Designing an antibody Fv against a Sphingomonas STAS/SEC14 protein

The target is a STAS/SEC14 domain-containing protein from an unclassified Sphingomonas, possibly one domain of it.

Target sequence: MSDTTQKFTVRYDAGSRTLHWRMAGFWNPEDVTAFALAMRAAVEPLGDPTPQMRGLCDSRDFPVQSAEVAQALGHLNRMIQSVRRGPTAIVVGSMMNKLQAERALQSPNLRVFLDMEEARAWLDQHALQ

The site is mostly helical, with hydrophobic side chains beside charged ones and an adjoining loop. All structures and binding effects here are predictions; none is measured.

Starting Fv: VH: QVQLVQSGGGVVQPGRSLKLSCLASGYNITDYEANWVKQRPGRGLEWIGRIDTKTGGTHYNQDFKDRFTISRDKSKNTLYLQMNSLRPEDTAVYYCAREENNALADWGQGTLVTVSS VL: DIQMTQSPSTLSASVGDRVTITCKASENILNFLSWYQQKPGKAPKLLIYGASNLQTGVPSRFSGSGSGTDFTLTISSLQPDDFATYYCGQGFIFRVTFGQGTKVEVK

Predicted structure:
Amino acid sequence: MSDTTQKFTVRYDAGSRTLHWRMAGFWNPEDVTAFALAMRAAVEPLGDPTPQMRGLCDSRDFPVQSAEVAQALGHLNRMIQSVRRGPTAIVVGSMMNKLQAERALQSPNLRVFLDMEEARAWLDQHALQ
Amino acid sequence: QVQLVQSGGGVVQPGRSLKLSCLASGYNITDYEANWVKQRPGRGLEWIGRIDTKTGGTHYNQDFKDRFTISRDKSKNTLYLQMNSLRPEDTAVYYCAREENNALADWGQGTLVTVSS
Amino acid sequence: DIQMTQSPSTLSASVGDRVTITCKASENILNFLSWYQQKPGKAPKLLIYGASNLQTGVPSRFSGSGSGTDFTLTISSLQPDDFATYYCGQGFIFRVTFGQGTKVEVK
């Protein structure tokens, strides 16, 4: 989104079977709650269990967050991964962000990238079952 | 003022069916998700399921999935719980509730269903 | 499924007492926890949503705290109207579960 007041967006594209989300700016704990509800709104209509899908996160404008926010996002990631099936690619804006995200978001089907095209290529290699 | 008025309960024999109604006023049901909750006499709260009132999509507690169906009629601003193959353990008060802020904010008065032996 | 465990199951108290009820979730649920009050023959009434937000019309003697797995409902000074059964509930995604209830009764 080009609107500088938006801290996140979440959208499921049924055609590509891809959940897209974007994260930007400095967050407080209330932003994590709002983001969690947006993620629920996108995922819940797809069923329990969800069909397999790709996840693509654009966090290139998402700076290093406070420890409180980072920890909450790690917990949210685990909650969503328990119900959302398929590979997830997270694109970050710097090597420091990559190291933080890799430490916080440990999952066998989740990877962190510095480059959007590499993330898309990696997602394309995964067959959706 | 948000109000949920319930009806459709009663005494039925095992194996029969009932359809409970929950009439909403003071808001449009398509603006909020809705839930049904069961409470057996002297027991706690048991979630039955949720409906996205805009789309009609539903999610159920596995214990009820095969016998109970949640639906709505947008034109009547009404929620429904269809209960089939009723058993004595289904004897309970059944509540509808409007979801707001990820919580059950407004509750109907409850409908007693008695499934006699 | 996420299980919610309340403590204590029953609590005897006098008017004016500070009452504390706890709720423990089997998994981290962030702040997606609500508290409900129920009196005999009545529907539950929402007290607290989002762990700590007071629902409109609920007296300020009620407060909620906690996040993650451990949550607390506090009544700062118990009133006669507060003798009731209290439930915690969670419902982030797909499923809703409730605690087994805590009955607050006259000492």

H: and L: mark the antibody's heavy and light chains, each numbered sequentially; unprefixed residues belong to the target. Initially, the heavy chain mainly engages Arg40 and Glu44, while the light chain covers hydrophobic residues such as Leu76, Met79 and Val83. Each trial modifies the current lead, the best design so far, and is compared with it.

Q: What happens in trial 1, with H:E33I, L:F32Y, L:I93L and L:F94Y?

A: Predicted binding is far weaker. H:Glu33 in CDR-H1 forms a salt bridge with Arg40, which isoleucine cannot do, and both tyrosines add hydroxyls to rings that touch hydrophobic residues. The variant has no reliable pose, so the cause stays open.

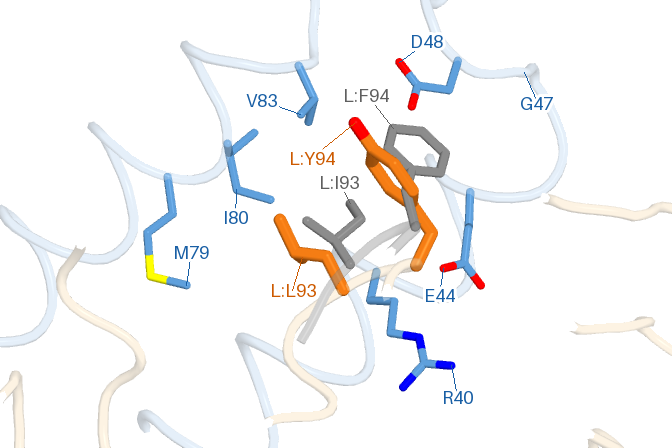
L:F94Y and L:I93L overlaid near Arg40, Glu44 and Val83, with old side chains gray, new ones orange and target residues blue. Each close-up shows one of several predicted models, with close polar atoms joined by dashes; some don't hold up in repeat predictions, and the text doesn't count them.

Q: How does L:L30A fare in trial 2?

A: It ranks far lower. L:Leu30 in CDR-L1 rests against Ala72, Leu76 and Met79. Alanine is probably too short to fill that hydrophobic patch, though its placement is uncertain.

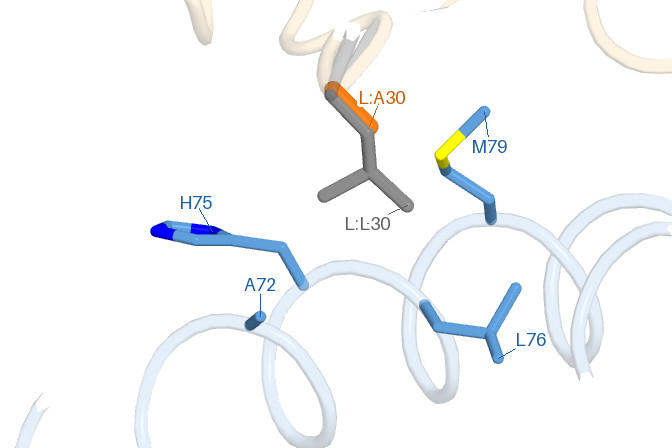
L:L30A overlaid beside Ala72, Leu76 and Met79.

Q: Trial 3 combines H:R50G, L:L30T, L:F32L and L:F92W. What follows?

A: Predicted binding is greatly reduced. Glycine cannot keep the salt bridge from CDR-H2 to Glu44, and the other swaps reshape three hydrophobic contacts. Without a trustworthy pose, no single swap can be blamed.

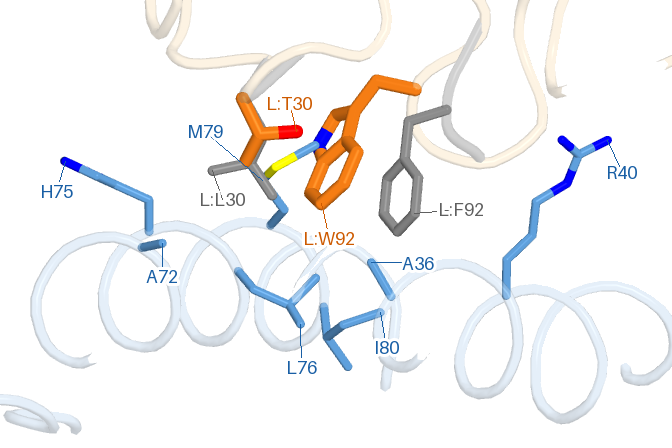
L:F92W and L:L30T overlaid near Ala36, Leu76 and Met79.

Q: What about H:N102T, L:N28R, L:L30V and L:F92L in trial 4?

A: This set ranks lower. H:Thr102 in CDR-H3 loses the hydrogen bond to Arg40, and L:Arg28 trades one with His75 for a position near the like-charged Arg78. L:Val30 still touches Leu76 and Met79, but L:Leu92 in CDR-L3 covers less than phenylalanine, losing Leu76 and Ile80. Any of these could contribute.

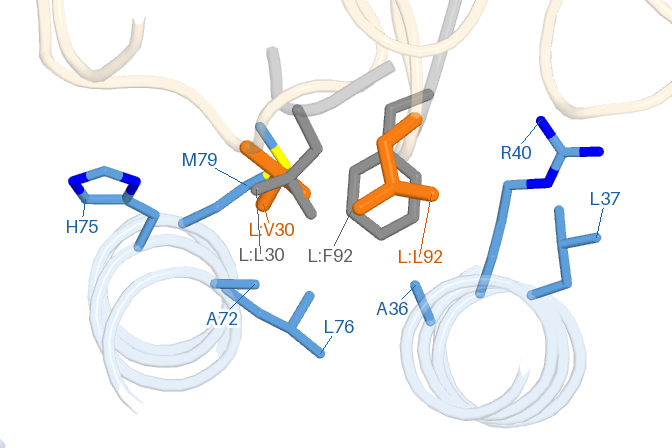
L:F92L and L:L30V with Ala36, Leu76 and Met79.

Q: What does L:G91I do in trial 5?

A: It is predicted to impair binding severely. L:Gly91 in CDR-L3 only grazes Arg40. A branched hydrophobic group may suit this charged neighborhood poorly, but no dependable pose confirms that.

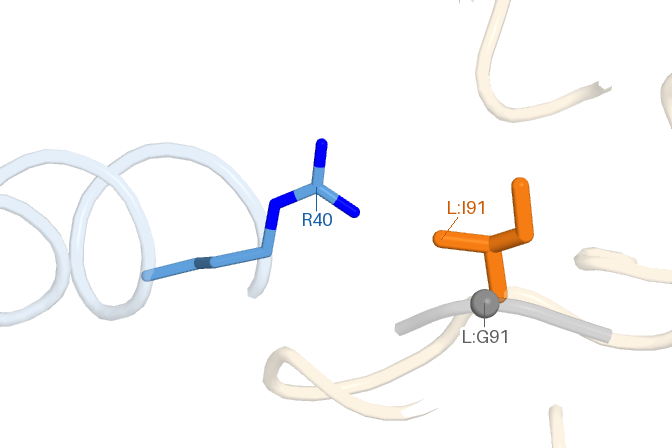
L:G91I beside Arg40.

Q: Where do H:K54G, H:N102D, L:F92Y and L:R95I place trial 6?

A: Far behind in the prediction, with no settled pose. The swaps alter H:Asn102, which bonds to Arg40, add a hydroxyl to the closely packed L:Phe92, and remove the L:Arg95 salt bridge to Asp48. H:Lys54 has no stable contact to lose. Their effects cannot be separated.

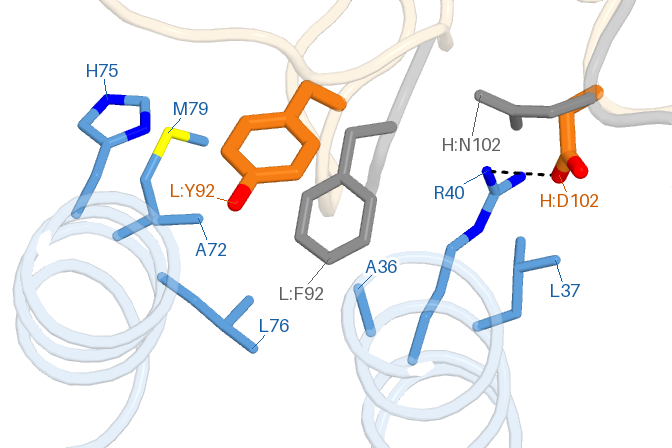
L:F92Y and H:N102D with Leu37, Arg40 and Leu76.

Q: Trial 7 makes the swap L:L30D. What is the result?

A: Predicted binding is weaker. Aspartate leaves the hydrophobic patch and hydrogen-bonds to Thr33. The pose shifts, adding CDR-H2 contacts but breaking the bond from H:Asn102 to Arg40. Together with trial 2, this suggests that leucine's nonpolar bulk matters.

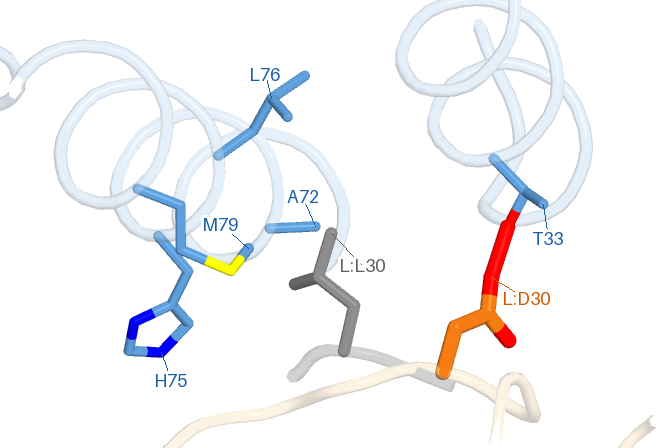
L:L30D with Thr33, Ala72 and Leu76.

Q: How do H:E33D, H:R50Y, L:N28H and L:F94V perform in trial 8?

A: They rank much lower. The shorter H:Asp33 loses the salt bridge to Arg40, neutral H:Tyr50 loses the one to Glu44, and L:His28 touches His75 without a hydrogen bond. L:Val94 keeps only Val83 from phenylalanine's broad footprint. These losses probably add up.

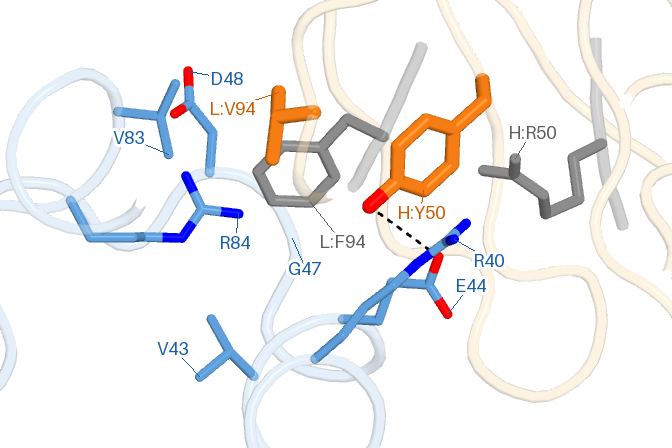
L:F94V and H:R50Y with Arg40, Glu44 and Val83.

Q: What comes of L:N31G in trial 9?

A: Predicted binding is reduced. L:Asn31 in CDR-L1 merely brushes Thr33, so losing that contact explains little. Glycine may loosen the loop and disturb its neighbors, since L:Phe92 stops packing against Arg40 and Ile80.

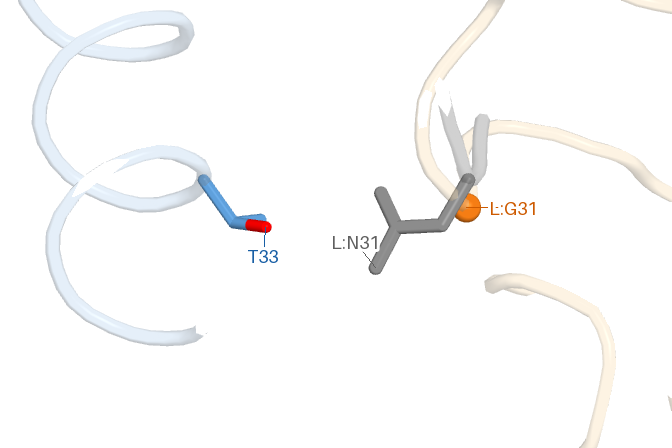
L:N31G beside Thr33.

Q: Trial 10 brings H:E33D, H:N102L, L:F92Y and L:R95P. How does it compare?

A: Predicted binding is much weaker. Three partners of Arg40 change together, while proline removes the charge facing Asp48 and may distort CDR-L3. The modelled complex is too uncertain to say which matters.

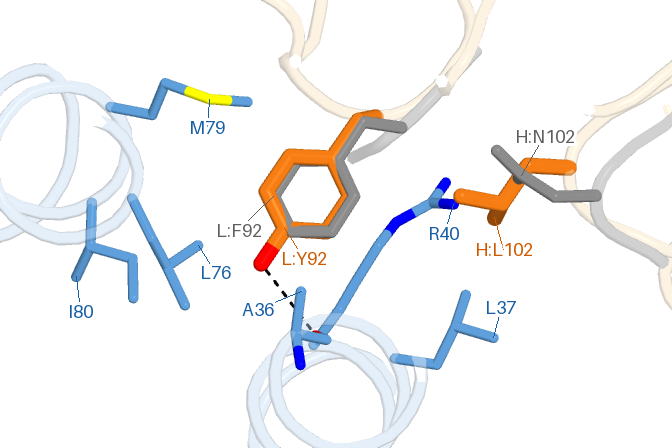
L:F92Y and H:N102L with Leu37, Arg40 and Met79.

Q: And H:H59K, L:F32S, L:G91W and L:I93F in trial 11?

A: The variant ranks far lower, so the starting design remains the current lead. It gives up the H:His59 ring against Glu44 and the L:Phe32 ring against Ala36 and Leu37. Two new rings may also crowd CDR-L3, though no clear pose emerges.

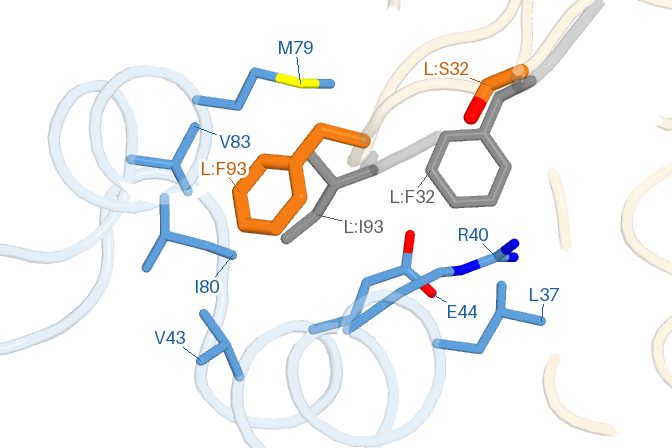
L:I93F and L:F32S overlaid near Leu37, Val43 and Val83.

Q: What do H:N28T, H:D52H, H:T55S and L:R95I do in trial 12?

A: They are predicted to improve binding, and all four enter the current lead. The pose shifts, and two previously idle CDR-H2 positions engage: H:His52 lies against Glu44 and Pro45, and H:Ser55 hydrogen-bonds to the Pro45 backbone. Removing a negative charge near Glu44 may help. H:Thr28, like the asparagine it replaces, makes no lasting contact.

L:Ile95 gives up the Asp48 salt bridge and L:Phe92 leaves Arg40, but H:Thr58 gains a backbone hydrogen bond with Asp48 and L:Glu27 pairs with Arg78. The credit belongs to the set.

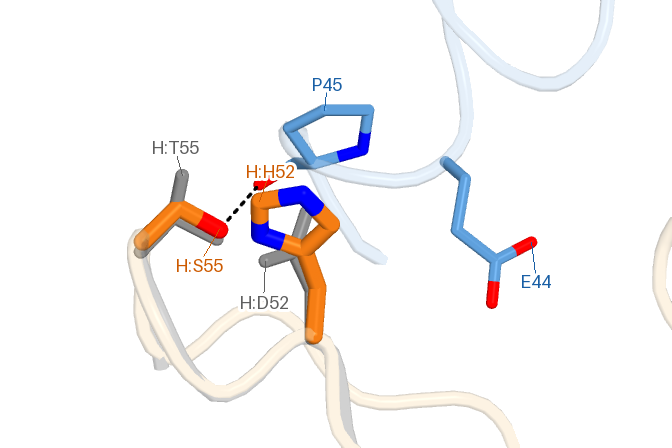
H:D52H and H:T55S overlaid beside Glu44 and Pro45.

Q: How does trial 13, L:F94M, turn out?

A: It comes out behind in the prediction. L:Phe94 in CDR-L3 now touches Val43, Glu44, Met79, Ile80 and Val83, whereas methionine reaches only the two valines. A broad ring seems to fill this space better than a flexible chain.

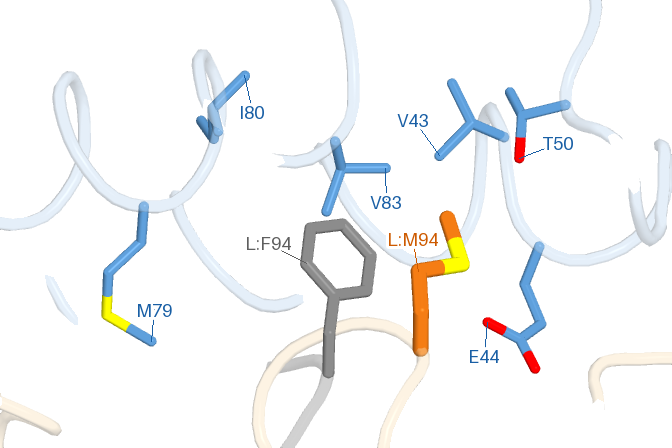
L:F94M with Val43, Met79, Ile80 and Val83.

Q: Trial 14 applies H:H52D, H:K54G, H:S55T and L:L30Y. What happens?

A: Predicted binding is sharply reduced. Two swaps reverse the CDR-H2 changes at Pro45, and tyrosine may be too large where L:Leu30 now meets Val32 and Ala72. With the pose unresolved, both explanations are tentative.

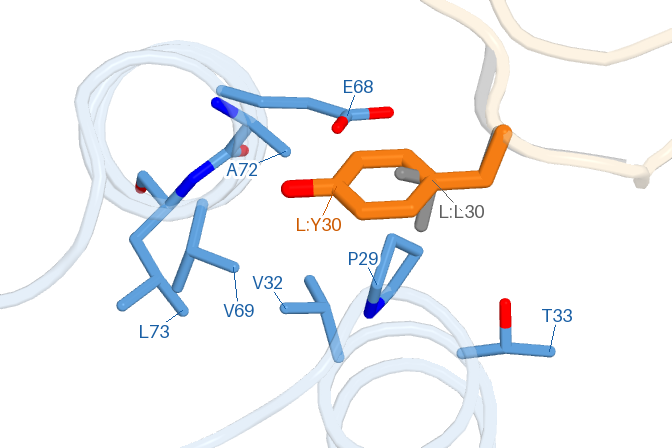
L:L30Y overlaid near Val32 and Ala72.

Q: What is the effect of L:G91R in trial 15?

A: Predicted binding is stronger, and the swap joins the current lead. Where glycine hardly reaches the target, L:Arg91 forms a salt bridge with Glu44, lies against Arg40 and hydrogen-bonds to it through the backbone. L:Phe92 also regains its backbone bond to Arg40. These gains apparently outweigh both the adjacent positive charges and the lost salt bridges from H:Glu33 and H:Glu99 to Arg40.

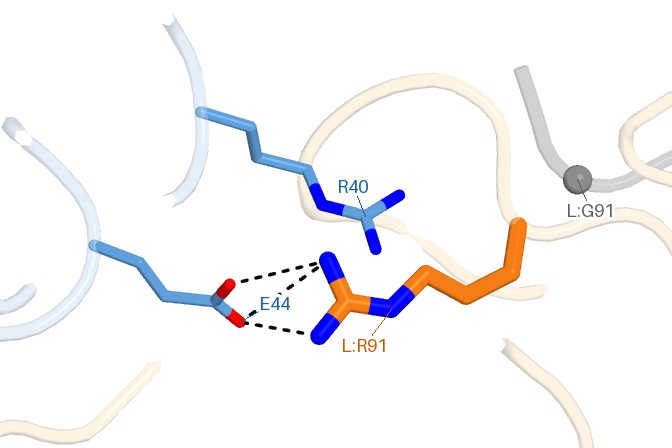
L:G91R with Arg40 and Glu44.

Q: What is the effect of H:E99R in trial 16?

A: Predicted binding is weaker. H:Glu99 in CDR-H3 only skims Arg40 at this stage. Arginine there pairs with Glu44, but H:Arg50 loses its own salt bridge to that residue, and another positive charge approaches Arg40. The area may become too positive.

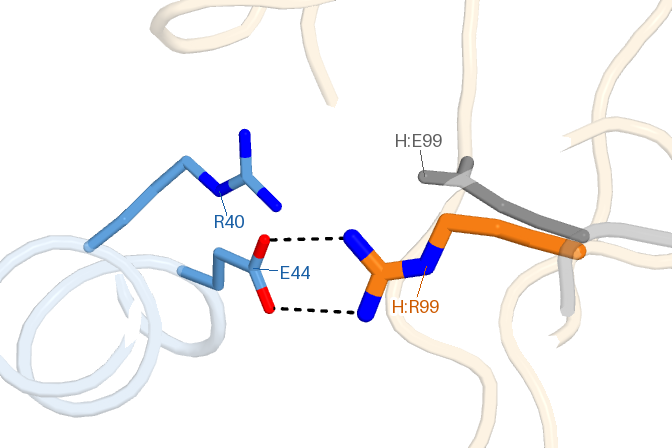
H:E99R with Arg40 and Glu44.

Q: Where does L:R91A rank in trial 17?

A: Far lower. Alanine keeps the backbone bond to Arg40 but loses the packing and the Glu44 salt bridge, while H:Asn102 and L:Phe92 lose their bonds to Arg40. The returning H:Glu33 salt bridge does not compensate, suggesting that arginine's side chain supplies the benefit.

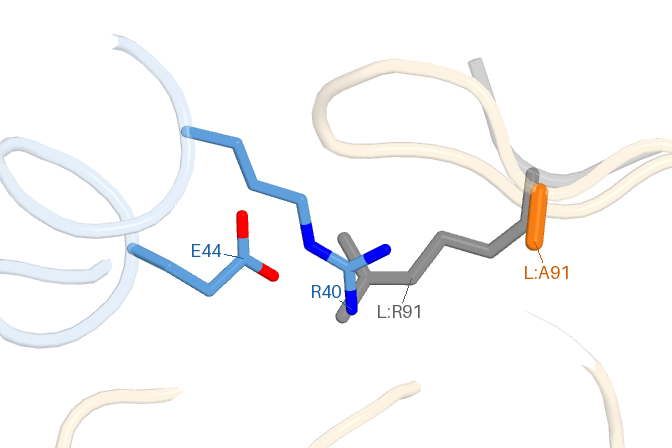
L:R91A with Arg40 and Glu44.

The overall best is the design from trial 15, carrying H:N28T, H:D52H, H:T55S, L:G91R and L:R95I. Its predicted binding is far stronger than the starting design's, and its interface is modelled with confidence.

Final Fv: VH: QVQLVQSGGGVVQPGRSLKLSCLASGYTITDYEANWVKQRPGRGLEWIGRIHTKSGGTHYNQDFKDRFTISRDKSKNTLYLQMNSLRPEDTAVYYCAREENNALADWGQGTLVTVSS VL: DIQMTQSPSTLSASVGDRVTITCKASENILNFLSWYQQKPGKAPKLLIYGASNLQTGVPSRFSGSGSGTDFTLTISSLQPDDFATYYCGQRFIFIVTFGQGTKVEVK

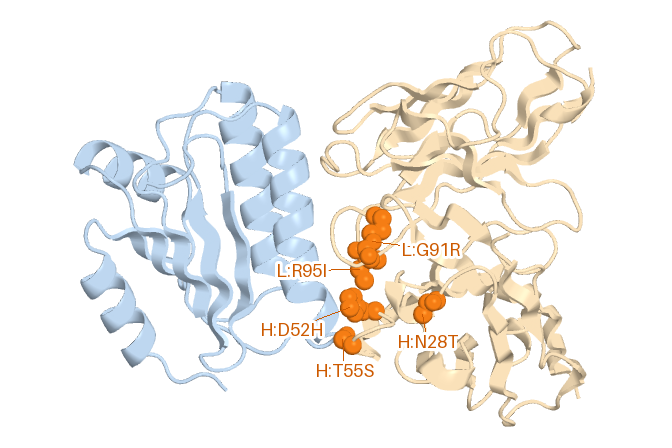
The final complex, with the target pale blue, the binder pale orange and changed side chains as orange spheres.

The predictions favor a binder that surrounds Arg40 and Glu44 with polar partners: L:Arg91 and H:Arg50 for salt bridges to Glu44, and H:Asn102 for a hydrogen bond to Arg40. They also favor CDR-H2 lying along Pro45 to Asp48, with rings at H:His52 and H:His59 and a small polar H:Ser55, although none of these is tested alone.

On the hydrophobic surface, they favor keeping L:Phe94 against Val43 and Val83. Combined swaps give less direct support to L:Phe92 against Leu76 and Met79, and to L:Phe32 against Ala36 and Leu37. L:Leu30 and L:Asn31 also appear worth keeping, though neither is a main contact in the final model. The predictions disfavor a tiny or acidic replacement for L:Leu30, alanine or isoleucine where L:Arg91 sits, and an extra arginine in place of H:Glu99.